Variants of a nanobody against the KefB RCK domain

The starting design was a 123-residue nanobody modelled against the RCK N-terminal domain of KefB, a putative potassium efflux antiporter from Alkalimonas amylolytica, where it lay across an exposed strand and the neighbouring helices. Nothing was measured: all structures and outcomes here are computed predictions.

Target sequence: QQHVVIAGFGRIGQGVAQFLQKEQVPYIGLDLDAARVKNARLADVPVFYADSTDPDTLIAVGLAKARLLVISHEDLSAALTTLRHARTLHPDLPVIVRTRDESHVAELRQAGATEVIP

Starting nanobody: EVQLVESGGGLVQAGGSLRLFCAASGFTSDSNHDSWLRQAPGKRREWVALITNDGDTYYADSVKDRFTISRDNAKNTVSLQMNSLKPEDTAIYFCARVEIPYDGPLPAIKKYWGQGTQVTVSS

Structure prediction before any mutation:
Amino acid sequence: QQHVVIAGFGRIGQGVAQFLQKEQVPYIGLDLDAARVKNARLADVPVFYADSTDPDTLIAVGLAKARLLVISHEDLSAALTTLRHARTLHPDLPVIVRTRDESHVAELRQAGATEVIP
Amino acid sequence: EVQLVESGGGLVQAGGSLRLFCAASGFTSDSNHDSWLRQAPGKRREWVALITNDGDTYYADSVKDRFTISRDNAKNTVSLQMNSLKPEDTAIYFCARVEIPYDGPLPAIKKYWGQGTQVTVSS
Repeated sequence: QQHVVIAGFGRIGQGVAQFLQKEQVPYIGLDLDAARVKNARLADVPVFYADSTDPDTLIAVGLAKARLLVISHEDLSAALTTLRHARTLHPDLPVIVRTRDESHVAELRQAGATEVIP
Repeated sequence: EVQLVESGGGLVQAGGSLRLFCAASGFTSDSNHDSWLRQAPGKRREWVALITNDGDTYYADSVKDRFTISRDNAKNTVSLQMNSLKPEDTAIYFCARVEIPYDGPLPAIKKYWGQGTQVTVSS
């Protein structure tokens, strides 16, 4: 489908979505905060209540045919798990990890992130 | 009532083979992704294999080339053929199903679990 999957739809993920919307790039967001998902859907933003650390979830939102995965989880363990599954499901997919700081940039790159952006 | 029931577990010698089955009942959608996961004592549940609605298959590195997931739509069953078994494969094996998302008041991806079947591989 050539869409972008955004794992984690907090402030960072919403910023990515705003940019993609401006550039008319289709995307799907995932988040485990039910209120956040509900608010996004009221604004016609395509976000689903789902756990992105689950490979079945990633497949359900079309990761195998996506053009980009953006991981914006605050939790490093969740980011690494999501990244590991993404590499199994789509080995060549570009994956960008957005982090709050530089603490784990090298670890995320070695786990297979295409780019890590603090 | 939707239900997933695993069967086919048991005791097998290292190097042997075993076939697990997962019977699905009560589901109204025929657009589903099915998977097998396992949990060894004292360890986290880990993903093993996945078959998509379109029939594409994916495997964890630890089982690639030894395990094969398949689905029989006529019998509404998912199976896992496990060859070249190792003691490290000892675990409770669970099947899971994910329904393809649809619109609703809280659009969610729903995942269903079975109760599991024990596989024990002796050295």

Numbering is sequential along each chain and follows no antibody scheme. The binder's CDR3 ran beside the target strand, with P107 and I109 making backbone hydrogen bonds to target Y49. Binder H33, L50, T52 and Y58 gathered around target I59 on a helix, while framework W47 rested on target P55 and T88. Target D56 accepted a hydrogen bond from binder S35 and, along with target D54, formed salt bridges with binder K111. Each mutant was built on, and compared with, the best design so far, called the template.

1. The first mutant combined H33F in CDR1 with A96Y in CDR3. The histidine had lain against target I59 and A60, while the alanine only grazed target D56. Together, the changes decreased the binder's predicted affinity, and the starting design remained the template. The mutant could not be placed reliably. Larger aromatic rings may have crowded the helix, but neither replacement could be blamed separately.

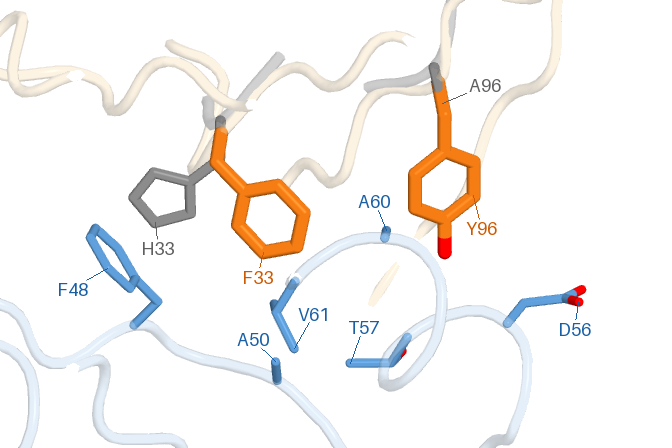
H33F and A96Y near target F48, D56 and A60, with the old binder laid onto the new pose, old side chains gray, new ones orange and target residues blue. Dashes in these pictures mark polar contacts in a single prediction; the text goes by what most predictions agree on, which may be fewer bonds.

2. P107I replaced the CDR3 proline that touched target V37, R41 and F48 and bonded to the Y49 backbone. With this replacement, the nanobody was predicted to rank below the template, so proline stayed. No dependable pose emerged. Perhaps a side chain branching so near the backbone fitted poorly where the chains paired.

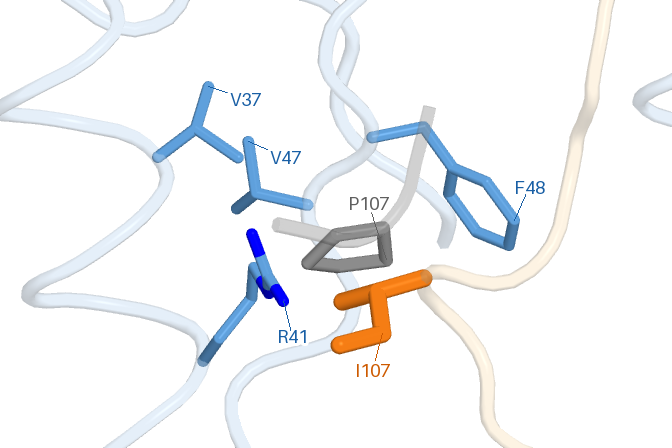
P107I with target V37, R41, V47 and F48.

3. T52D put an aspartate in CDR2, where threonine had leaned on target I59. The mutant was expected to lose affinity and was set aside. Its position on the target was uncertain, though a plausible cost was stripping water from a carboxylate beside a hydrophobic side chain.

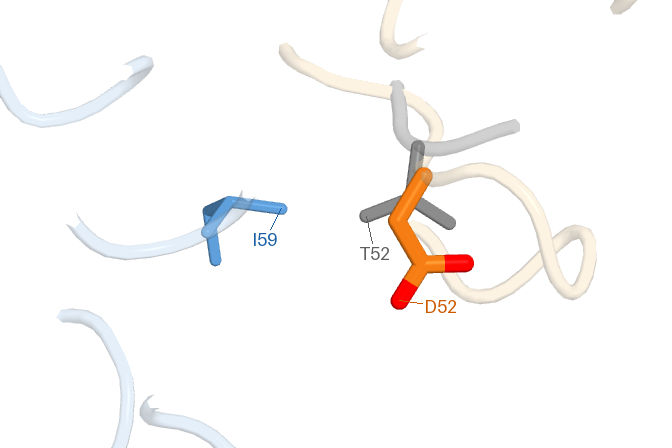
T52D beside target I59.

4. I109V shortened the CDR3 residue that bonded to the backbone of target Y49 and touched A50 and A60. The mutant was predicted to bind more avidly than the template and took its place. Valine preserved those interactions and also met target T57. I suspect that, being one carbon smaller but still well suited to an extended backbone, it settled more easily between strand and helix.

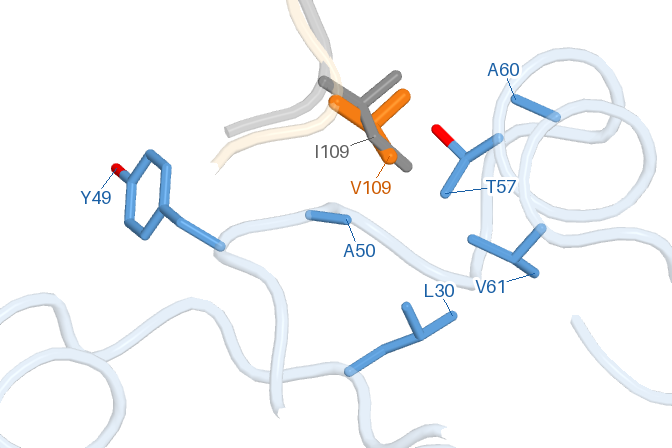
I109V among target Y49, A50, T57 and A60.

5. L106F was paired with V109I, both in CDR3. In the template, the leucine touched target V37 and K38, and the valine sat against target A50, T57 and A60. According to the prediction, this mutant bound far worse, and neither replacement was kept. There was no trustworthy pose to inspect. Returning to isoleucine presumably contributed, given mutant 4, but the phenylalanine's share was unclear.

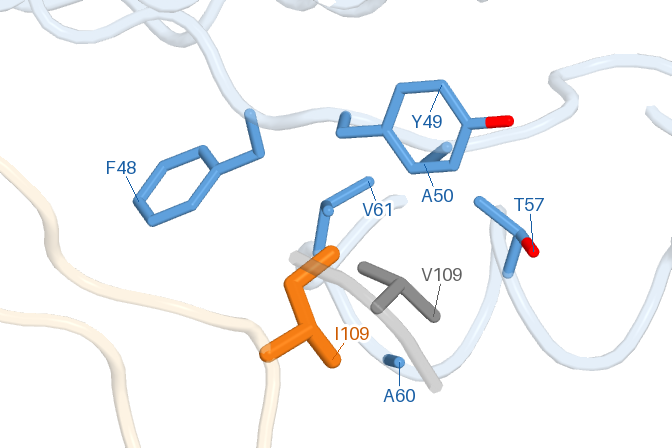
V109I with target Y49, A50, T57 and A60.

6. H33V and L106F came together, with binder V109 left in place. The histidine had contacted target I59 and A60, and the leucine target V37 and K38. These changes greatly increased the binder's computed affinity, making this the template. V33 retained the histidine's partners and added target D56, while F106 spread over target A34, V37, K38 and Y49. Elsewhere, binder W47 reached target L89 and binder T52 eased away from target I59. A compact nonpolar residue against one helix and a broad ring against another could both have helped, but neither was tested alone on this template.

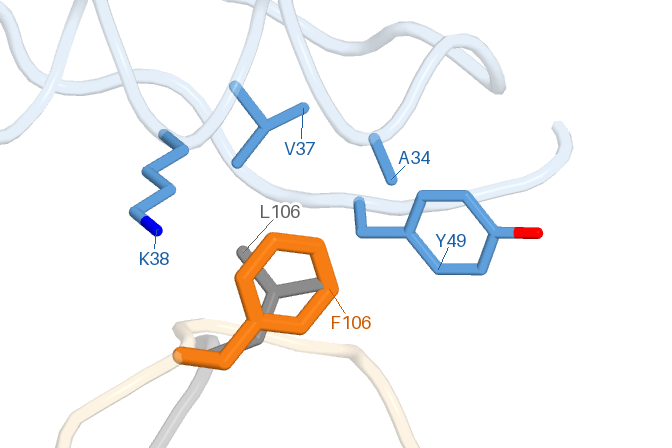
L106F against target A34, V37, K38 and Y49.

7. T52S removed a methyl group from a CDR2 residue that now only brushed target I59. With serine, the nanobody was predicted to rank slightly above the template, and the replacement was carried forward. Serine scarcely reached I59 either, so local contacts did not explain the gain. Farther away, binder D103 formed a salt bridge with target R41 and binder P101 met target F48 and A60, possibly reflecting a small adjustment of CDR3.

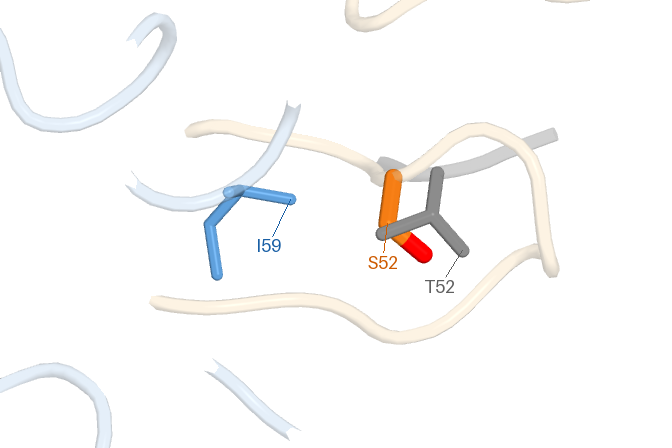
T52S near target I59.

8. L50K in CDR2 accompanied V109L in CDR3. L50 had covered target P55, D56 and I59, and the V109 side chain target A50 and T57. The mutant was expected to lose affinity, leaving the template unchanged. K50 formed a salt bridge with target D56, while L109 kept its backbone bond but exchanged target T57 for F48. Binder W47, however, lost target P55, T88 and L89. The new charge pair apparently could not repay the lost packing, whichever replacement caused that loss.

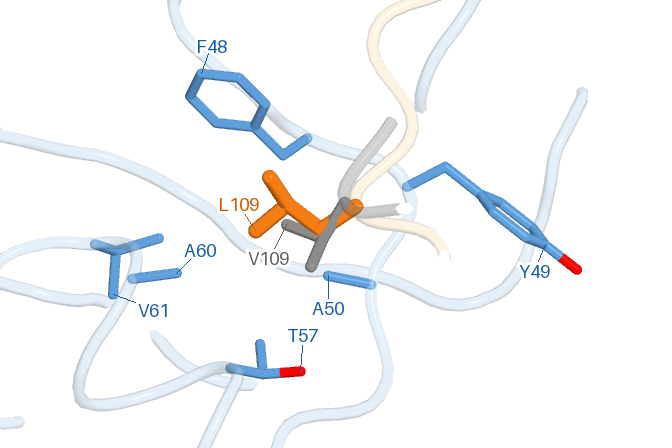
V109L with target F48, Y49, A50 and T57.

9. P101E replaced a CDR3 proline resting on target F48 and A60. This mutant was modelled to bind about as avidly as the template, which was retained. The glutamate found no lasting partner, and the bridge from binder D103 to target R41 disappeared. Binder I100 moved from target A60 to F48, which may have compensated for the missing proline.

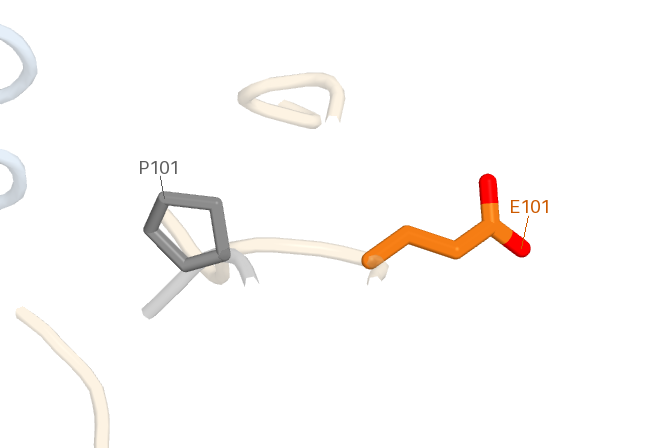
P101E, with the old binder laid onto the new pose and no target residue near enough to draw.

10. V33K in CDR1 was combined with A108F in CDR3. The valine had nestled against target D56, I59 and A60, and the alanine against target Y49. The prediction had this mutant binding far worse than the template, and it was dropped. It had no well-defined placement. Either a long, charged side chain against the helix or a bulky ring within the paired stretch of CDR3 might have been responsible.

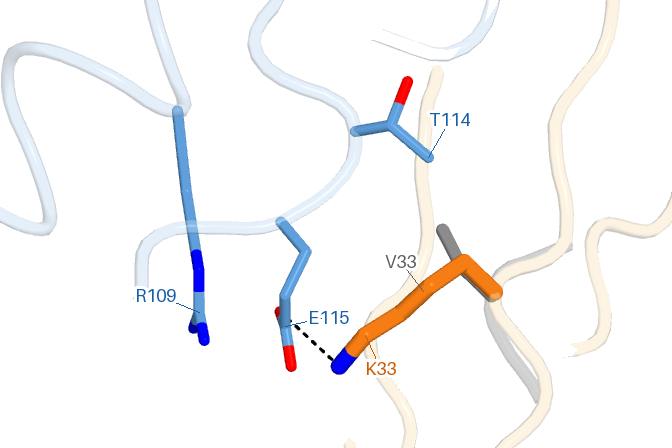
V33K near target R109, T114 and E115, with the old binder laid onto the new pose.

11. P107Y changed the CDR3 proline, whose ring now lay on target R41 and F48. The change left the binder's predicted affinity essentially unaltered and was not adopted. Tyrosine maintained the backbone bond to target Y49 and touched V37, K38 and R41, while binder F106 gave up target K38. This looked like an even trade. Proline itself was evidently dispensable, suggesting that isoleucine's earlier difficulty lay in its shape.

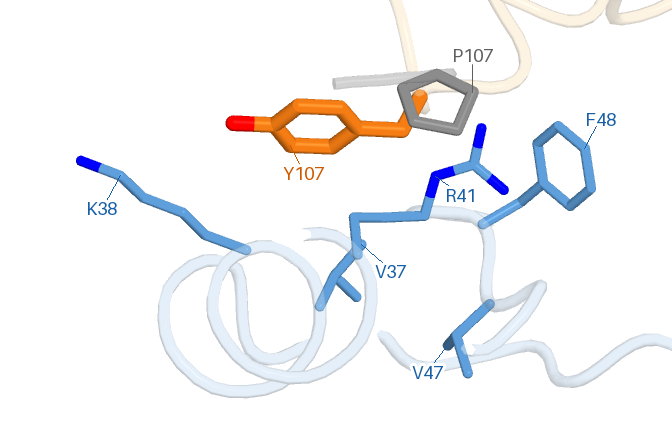
P107Y among target V37, K38, R41 and F48.

12. P101E and V109I were made together in CDR3, where the proline had touched target F48 and A60 and the valine target A50 and T57. With both, the nanobody was predicted to rank below the template, which stood. E101 again lacked a stable contact, and I109 had the same partners as valine, so the contacts offered little explanation. Since P101E alone had been neutral, the likelier cause was isoleucine's extra bulk, consistent with mutant 4.

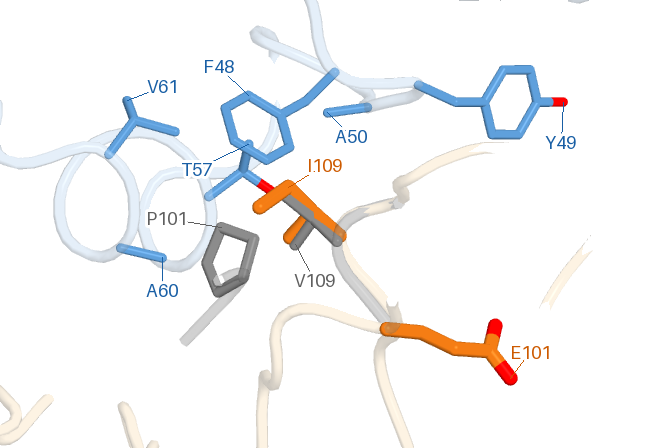
V109I and P101E, with target F48, Y49, A50 and T57.

13. F106Q exchanged the CDR3 ring lying on target A34 and K38 for a polar amide. The mutant was expected to keep roughly the template's affinity, and phenylalanine stayed. Glutamine made no persistent contact, but binder W47 left target L89 to lie against and hydrogen-bond with target H85. Either that offset the loss, or the ring had contributed little in this template.

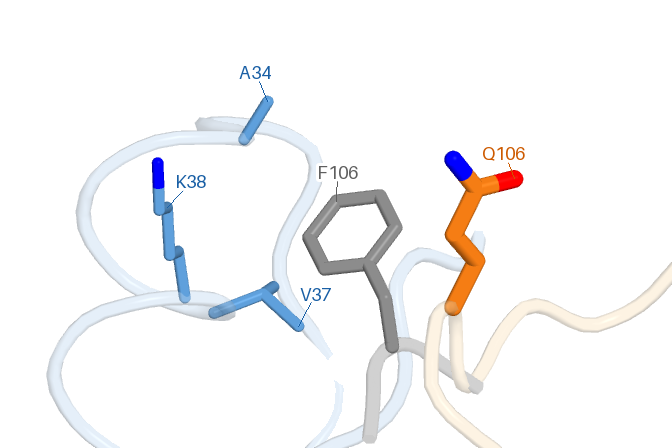
F106Q near target A34, V37 and K38.

14. V98R and V109Y enlarged two CDR3 valines, the former touching target D56, the latter bonded to target Y49 and tucked against A50 and T57. The mutant was predicted to bind far less avidly than the template and was discarded. R98 gained a salt bridge to target D56 and a hydrogen bond to T57, but the pose shifted: Y109 lost its hold on the strand, and binder S35 its bond to target D56. Tyrosine was probably too large for the site, although arginine could also have displaced the binder.

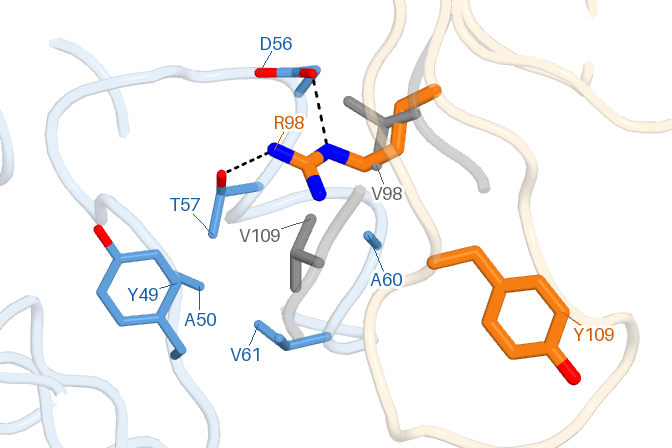
V98R and V109Y with target Y49, A50, D56 and T57.

15. F106W enlarged the CDR3 ring that contacted target A34 and K38. According to the prediction, the mutant bound worse than the template and did not replace it. Tryptophan additionally reached target V37 and Y49, yet the salt bridge between binder D54 and target K65 was lost, as was the packing of binder K111 against target D56. Accommodating the larger ring may have disturbed the interface elsewhere.

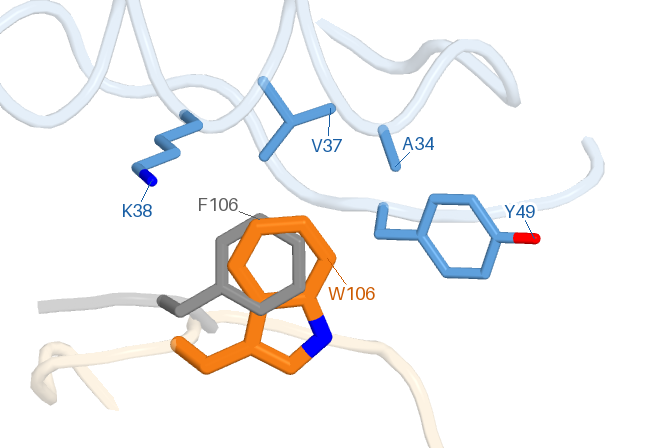
F106W against target A34, V37, K38 and Y49.

The best design overall was mutant 7, carrying H33V, T52S, L106F and I109V. It was predicted to bind far better than the start, with a confidently modelled interface.

Final nanobody: EVQLVESGGGLVQAGGSLRLFCAASGFTSDSNVDSWLRQAPGKRREWVALISNDGDTYYADSVKDRFTISRDNAKNTVSLQMNSLKPEDTAIYFCARVEIPYDGPFPAVKKYWGQGTQVTVSS

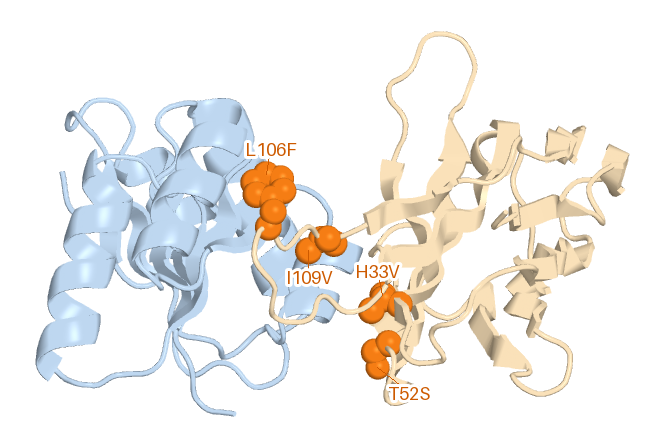
The whole final complex, with the target pale blue, the binder pale orange and the side chains that differ from the start as orange spheres.

Taken together, the predictions favored a binder that paired its CDR3 backbone with target Y49 through positions 107 and 109. The clearest preference was for valine at 109: isoleucine did less well, and leucine and tyrosine appeared only in poorer double mutants. Position 107 accepted proline or tyrosine but not isoleucine. Position 106 tolerated phenylalanine or glutamine better than tryptophan, and 101 could do without proline.

Around target I59, the favored binder offered a compact valine at 33, though its evidence came only from paired replacements, and a small neutral residue at 52 rather than aspartate. It kept W47, L50 and Y58 as hydrophobic cover for the helices, with S35 and K111 as polar partners for target D56. The predictions argued against added bulk near the paired strand, and against new salt bridges that came at the expense of existing packing or backbone hydrogen bonds.